The starting design is a 73-residue minibinder with three helices, modelled against an SH3b domain-containing protein from Microbacterium. All structures and effects on binding described here come from computation, and none has been measured.

Target sequence: MVPSVPDATTVDPAYQLQANLVVTAYKICTGLNGYRTKLGALPESLTVSDDGRISGPGGTLSVVLPAYMRISYVPNAPDGTAYVTVADSESGMAMSCVKSGEQGWIANN

Starting design: EEEEEEEEEIKEKILDSMRDLLEKISKYMKPDFREEFRDGILDAAKETDNIQLIWSGIKLLKKLVKLFEKKKQ

Modelled complex:
């Protein structure tokens, strides 16, 4: 009973979950940057619809949030930064996006 | 003029590096997800004017490559 390395067409589910988290968080980060650029400000709040669309008052991001992920959005922390955390409820992993000063969004792990 | 051209050239070089990392990672993914993953990240990176966000994407991809290659043992 020796687990072999899967071939190129069979992927360990943990790899797939990690990749899904990374792509989703990155799309949210770039989407919020685009929202700020187009509208002049970050949204005051974000809403996730039943089909996973993420919206602020000025529009909807192009990214779709998978049903097993949750977001947490803090538009104005005490130090003037903004945080988006994307959490994967199946693995317990999370990634954060941080706007640091005037430099725009920086995705953290 | 010259500054704009240099910035576009730098962005293209960074995007080329991102594409190379995506090719390394794609072999660990299901075939039907590879295109979505690659194109999703590249399209987002191409649409942003924020170079720091593109660099952050490269850092994330480098961590993924290391993680996936270590678990291959």
């Amino acid at each position: 009973m020796v687990p072999s390395v899967p071939d190129a067409t069979t992927v360990d589910p943990a790899y797939q979950l990690q990749a899904n988290l990374v792509v989703t968080a990155y799309k949210i980060c770039t989407g919020l940057n685009g929202y700020r650029t187009k509208l002049g400000a970050l949204p005051e709040s974000l809403t996730v619809s039943d089909d996973g669309r993420i919206s602020g008052p000025g529009g909807t991001l192009s990214v779709v949030l998978p049903a097993y992920m949750r977001i947490s959005y803090v538009p104005n922390a005490p130090d003037g930064t903004a945080y988006v955390t994307v959490a994967d409820s199946e693995s317990g992993m999370a990634m954060s996006c941080v706007k640091s000063g005037e430099q725009g969004w920086i995705a953290n792990n | 003029e010259e500054e704009e051209e240099e910035e576009e050239e730098i962005k293209e070089k960074i995007l080329d590096s991102m594409r190379d990392l995506l090719e390394k990672i794609s072999k660990y993914m299901k075939p039907d997800f590879r295109e979505e993953f690659r194109d999703g990240i590249l399209d987002a990176a191409k649409e942003t004017d924020n170079i720091q966000l593109i660099w952050s994407g490269i850092k994330l991809l480098k961590k993924l490559v290391k993680l996936f290659e270590k678990k291959k043992q």

Binder helices 2 and 3 lie along a target helix that runs through Y15, A19, V22, V23, Y26 and T30. Helix 3 also reaches target M95, W105 and A107, while the end of helix 1 rests on target Y15. Every replacement is made in the binder, and each step starts from the running best, initially this design.

Step 1 combines P31->R, F33->T and G57->F. In helix 2, P31 grazes target T9 and F33 packs against target Q16 and N20, while G57 in helix 3 just reaches target Y26. Predicted binding is much weaker. No reliable pose emerges, so the responsibility cannot be assigned to any one replacement.

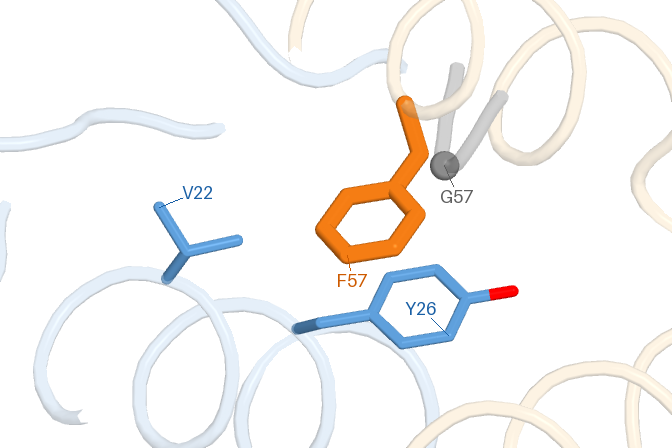
G57->F beside target V22 and Y26, with the old side chain in gray, the new one in orange and target residues in blue. Each close-up shows one of several predicted models, with close polar atoms joined by dashes; the text follows the consensus of the predictions, so the two can differ.

Step 2 makes Y28->F and L53->F. Y28 in helix 1 rests on target Y15, and L53 in helix 3 sits among target C29, T30, N33 and W105. The pair weakens predicted binding. F28 keeps its contact, while F53 gains packing on target Y26 but leaves N33. A rigid ring may fit there less well than leucine, though the lost hydroxyl at 28 could also matter.

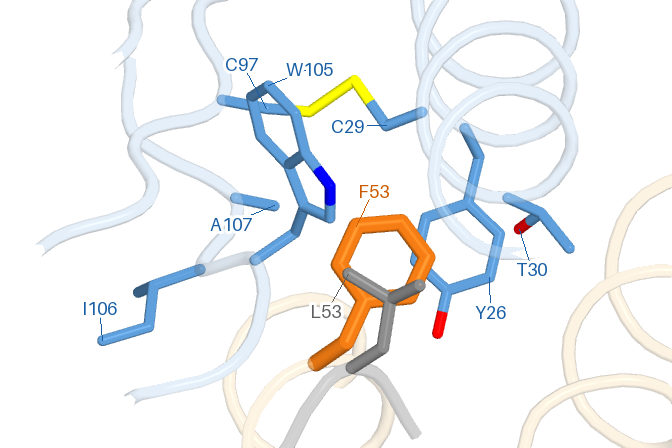
L53->F among target Y26, C29, T30 and W105.

Step 3 tries Q52->N and K59->R in helix 3. Q52 brushes target Q103 and W105, and K59 has no lasting partner. Predicted binding is essentially unchanged. N52 only skims target Q103, and R59 target I106, as might be expected of conservative changes at the rim.

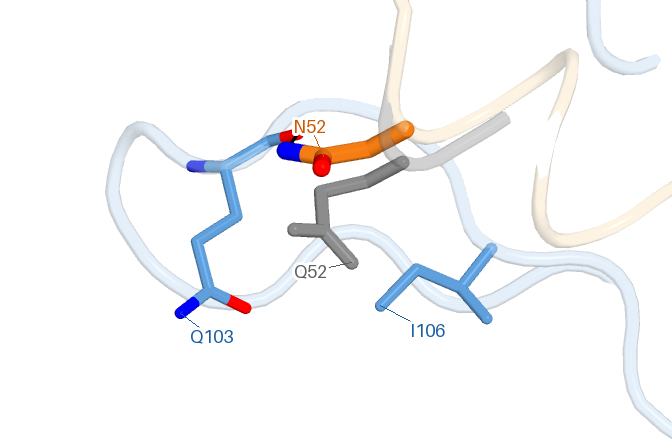
Q52->N near target Q103 and I106.

In step 4, A44->M alters a helix 2 residue lying against target Y26 and T30, and K63->N a helix 3 residue that grazes target N109. Binding is predicted to be far weaker, with no dependable pose. Methionine may crowd the space that alanine fills, but it is not tested alone.

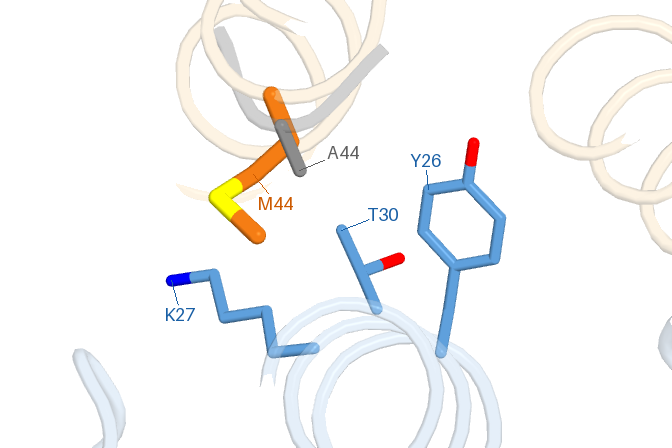
A44->M facing target Y26, K27 and T30.

Step 5 brings F37->M, N50->F and L67->T. F37 in helix 2 covers target A19 and V23, loop residue N50 lightly meets target N33 and Q103 to W105, and L67 in helix 3 leans on target Q18. Predicted binding drops sharply. The complex has no trustworthy arrangement, perhaps because two hydrophobic contacts are disturbed while a ring enters a polar loop position.

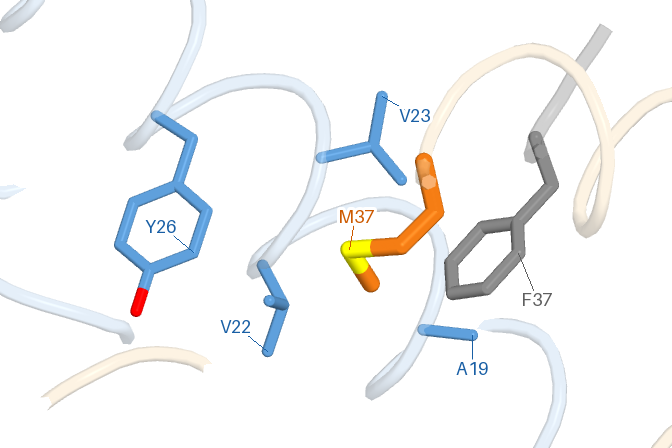
F37->M opposite target A19, V22, V23 and Y26.

Step 6 applies Y28->V, Q52->L and L53->Y, changing the residues that meet target Y15, the edge of Q103, and the patch around C29 and W105, respectively. The result is much weaker predicted binding. There is no settled pose to inspect, although a second aromatic at 53 again raises the question of fit.

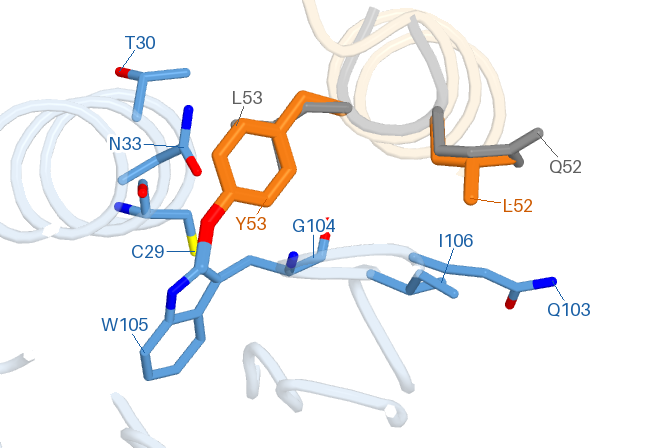
L53->Y and Q52->L near target C29, T30, N33, Q103 and W105.

Step 7 pairs A44->V with L53->M, at two positions that both touch target T30. Predicted binding is weaker. M53 keeps leucine's partners, but V44 no longer packs on target Y26. Binder T48 loses its hydrogen bond to target N33, while binder S56 gains one to the W105 backbone. The branched valine may shift helix 2.

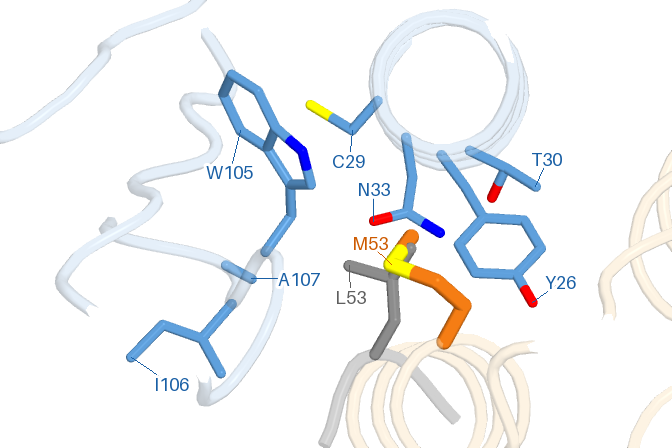
L53->M among target Y26, C29, T30, N33 and W105.

Step 8 introduces I41->M and A45->S in helix 2, where I41 packs against target V23 and Y26 and A45 hardly reaches Y26. Predicted binding is stronger, and both replacements are carried into the new running best. M41 keeps both partners and S45 hydrogen-bonds to target Y26, which loses its backbone hydrogen bond with binder L53. Binder K30 gains a backbone hydrogen bond with target Q16, and F33 extends to target A19. A flexible hydrophobic chain beside a small hydroxyl plausibly suits tyrosine's ring and polar tip.

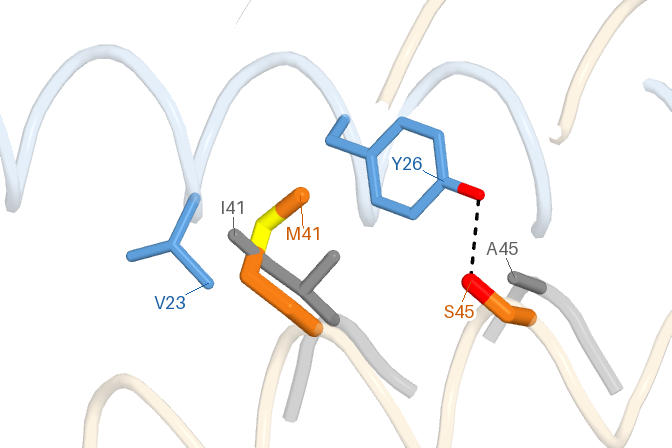
I41->M and A45->S beside target V23 and Y26.

Step 9 tests F33->A and M41->L. F33 now spans target Q16, A19 and N20, and M41 lies on V23 and Y26. Together they give weaker predicted binding. L41 retains its partners, but A33 scarcely reaches target Q16, and binder K30 lets go of that residue. The missing ring is the likelier cause.

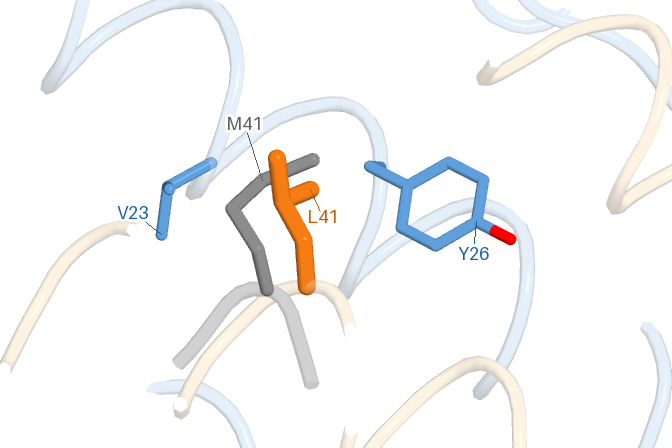
M41->L against target V23 and Y26.

Step 10 combines F33->N, Q52->N and L53->H. F33 and L53 hold the patches around target Q16 and C29, and Q52 now hydrogen-bonds to target Q103. Predicted binding weakens. The new asparagine at 33 hydrogen-bonds to target Q16 but leaves A19 and N20, N52 loses the Q103 bond, and H53 packs only on target N33. The new polar contacts apparently do not repay the lost hydrophobic packing.

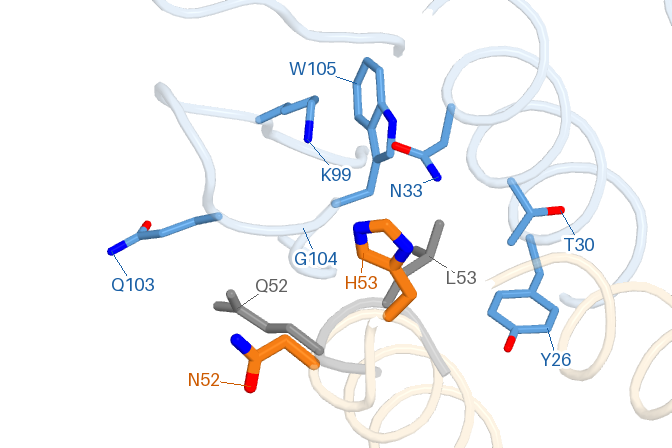
L53->H and Q52->N near target T30, N33, Q103 and W105.

Step 11 makes S56->L and L60->F in helix 3. S56 has no stable contact at this stage, and L60 touches target V22 and M95. Predicted binding stays about level, and neither replacement is kept. L56 reaches target C97, I106 and A107, and F60 adds A25, Y26 and A107. The contacts do not explain why this wider packing brings no gain.

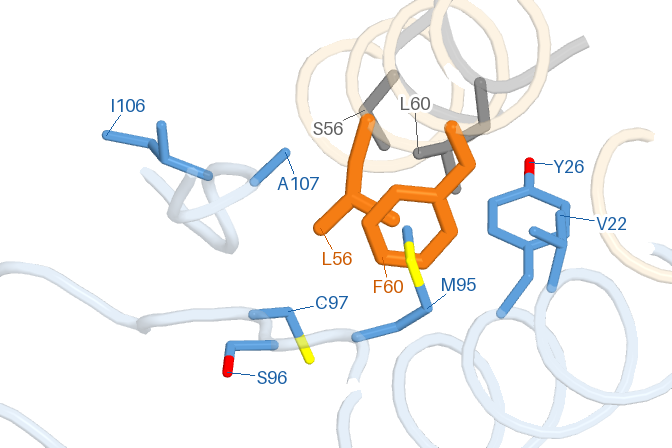
L60->F and S56->L facing target V22, Y26, M95, C97, I106 and A107.

In step 12, F37->K changes the ring over target A19 and V23, and T48->S the loop residue hydrogen-bonded to target N33. Far weaker binding is predicted, and no credible pose is found. A charge on this nonpolar patch would be costly, and the similar result with methionine in step 5 suggests that the ring itself matters.

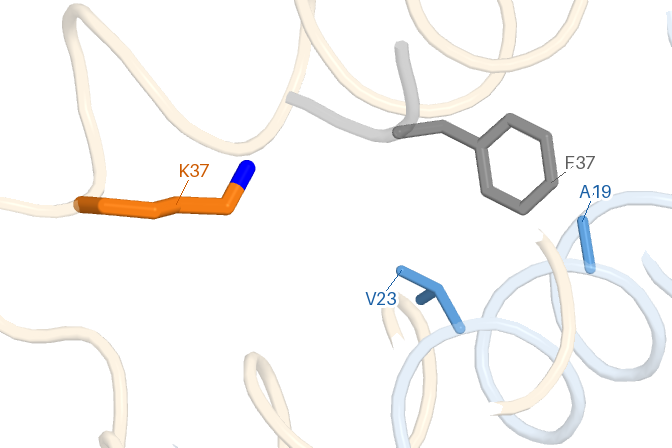
F37->K near target A19 and V23, with the variant laid onto the earlier design's pose.

Step 13 brings G40->A, A44->L and F68->D. In helix 2, G40 skims target V23 and K27, and A44 packs on Y26, K27 and T30; F68 in helix 3 rests on target Y15. The variant has weaker predicted binding. A40 and L44 keep the same partners, so bulk at 44 need not abolish the pose. D68 all but leaves target Y15, and binder K71 loses it too, probably because a short carboxylate covers an aromatic ring poorly.

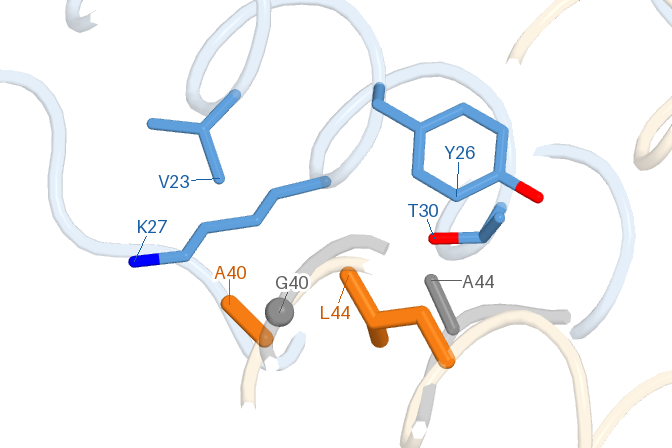
A44->L and G40->A opposite target V23, Y26, K27 and T30.

Step 14 tries M18->A and F68->M. M18 in helix 1 grazes target Y26, while F68 packs on target Y15. Predicted binding comes out weaker. A18 has no steady partner, yet M68 still meets target Y15. Methionine may cover it less well than a ring, or shortening residue 18 may loosen the binder's own fold.

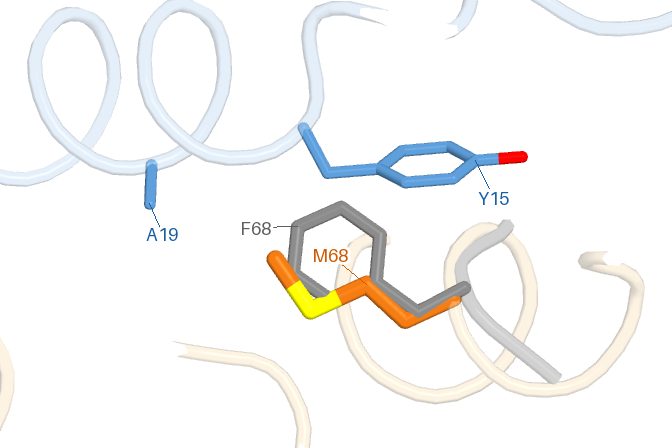
F68->M near target Y15 and A19, with the old binder laid onto the new pose.

Step 15 pairs M18->Q with E47->Y in helix 2, at positions in slight contact with target Y26 and S62, respectively. The prediction is for weaker binding. Q18 of the binder still grazes target Y26, and Y47 finds no regular partner. These small differences leave the result unexplained.

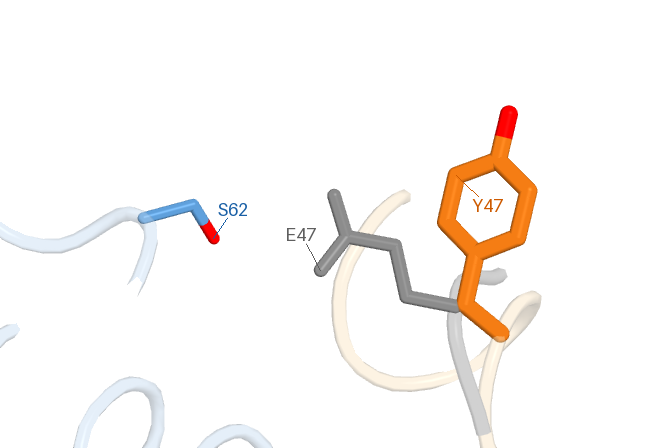
E47->Y near target S62.

Step 16 applies G57->F, L60->T and K72->A in helix 3. G57 just reaches target Y26, L60 packs on V22 and M95, and K72 has no persistent contact. Predicted binding strengthens, and all three replacements join the running best. F57 fills a largely hydrophobic pocket lined by target V22, A25, Y26, C29, M95, C97 and A107. T60 keeps leucine's partners and hydrogen-bonds to target N109, while A72 brushes target Y15. Filling the pocket probably drives the gain. Since G57->F also appears in step 1, it may need the smaller neighbor at 60, or the other replacements there may have masked its benefit.

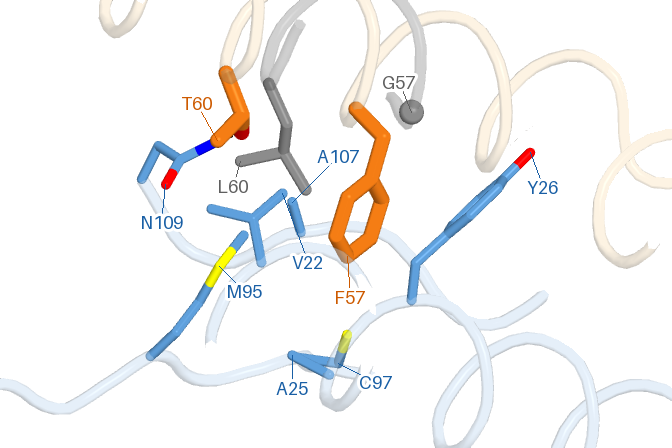
G57->F and L60->T among target V22, A25, Y26, M95, C97, A107 and N109.

Step 17 combines Q52->N, L53->H and F57->G. Q52 skims target Q103 and I106, L53 packs on C29, T30, W105 and I106, and F57 occupies the pocket. Predicted binding becomes much weaker. N52 packs on target Q103, and H53 hydrogen-bonds to T30 and the W105 backbone, but G57 retains only a trace of contact with target Y26. The new bonds seem unable to offset an empty pocket.

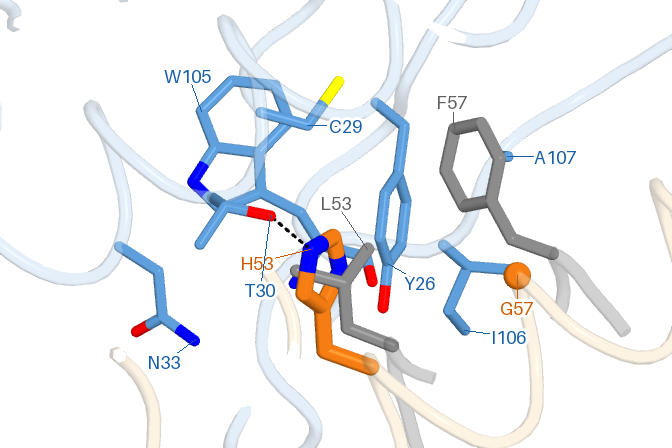
L53->H and F57->G near target Y26, C29, T30, W105 and A107.

Step 18 makes F57->E and K71->A. F57 sits in the pocket, and K71 in helix 3 forms a salt bridge with target D12 and packs on Y15. A large loss of binding is predicted. E57 packs only on target Y26, and A71 keeps Y15 but cannot form the salt bridge. A carboxylate likely suits the nonpolar pocket badly, and the lost charge pair may add to the cost.

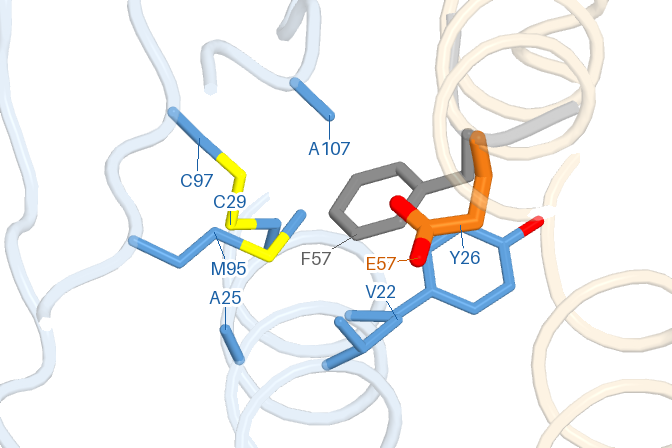
F57->E among target V22, A25, Y26, C29, M95, C97 and A107.

The best design overall comes from step 16 and carries I41->M, A45->S, G57->F, L60->T and K72->A. Its predicted binding is far stronger than that of the start, and its interface is modelled with confidence.

Final design: EEEEEEEEEIKEKILDSMRDLLEKISKYMKPDFREEFRDGMLDASKETDNIQLIWSFIKTLKKLVKLFEKKAQ

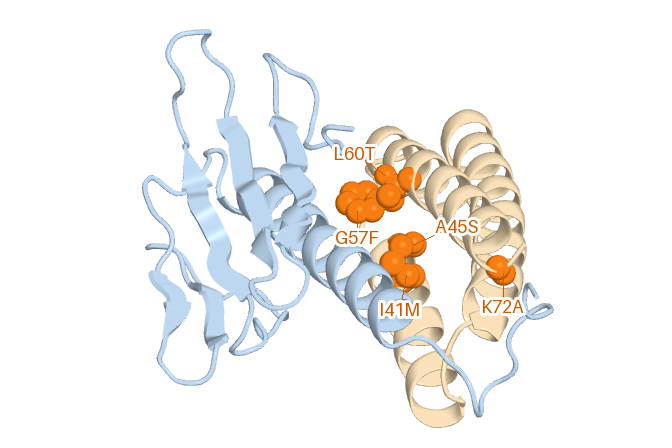
The final complex, with the target in pale blue, the binder in pale orange and side chains that differ from the start as orange spheres.

For this target, the predictions favor hydrophobic coverage of the helix from Y15 to T30 and of the pocket beside M95 and C97, although no replacement is tested alone. The preferred binder has phenylalanine at 57 in that pocket, with threonine at 60 reaching target N109 and leucine at 53 against target C29 and W105. It keeps rings at 33 and 37 over target Q16 to V23, and at 28 and 68 against target Y15. Around target Y26, it has methionine at 18 and 41, a small residue at 44 and a hydroxyl at 45, while lysine at 71 pairs with target D12. The predictions argue against charges at 37, 57 or 68, rings at 53, added bulk at 44, and giving up hydrophobic packing in exchange for hydrogen bonds.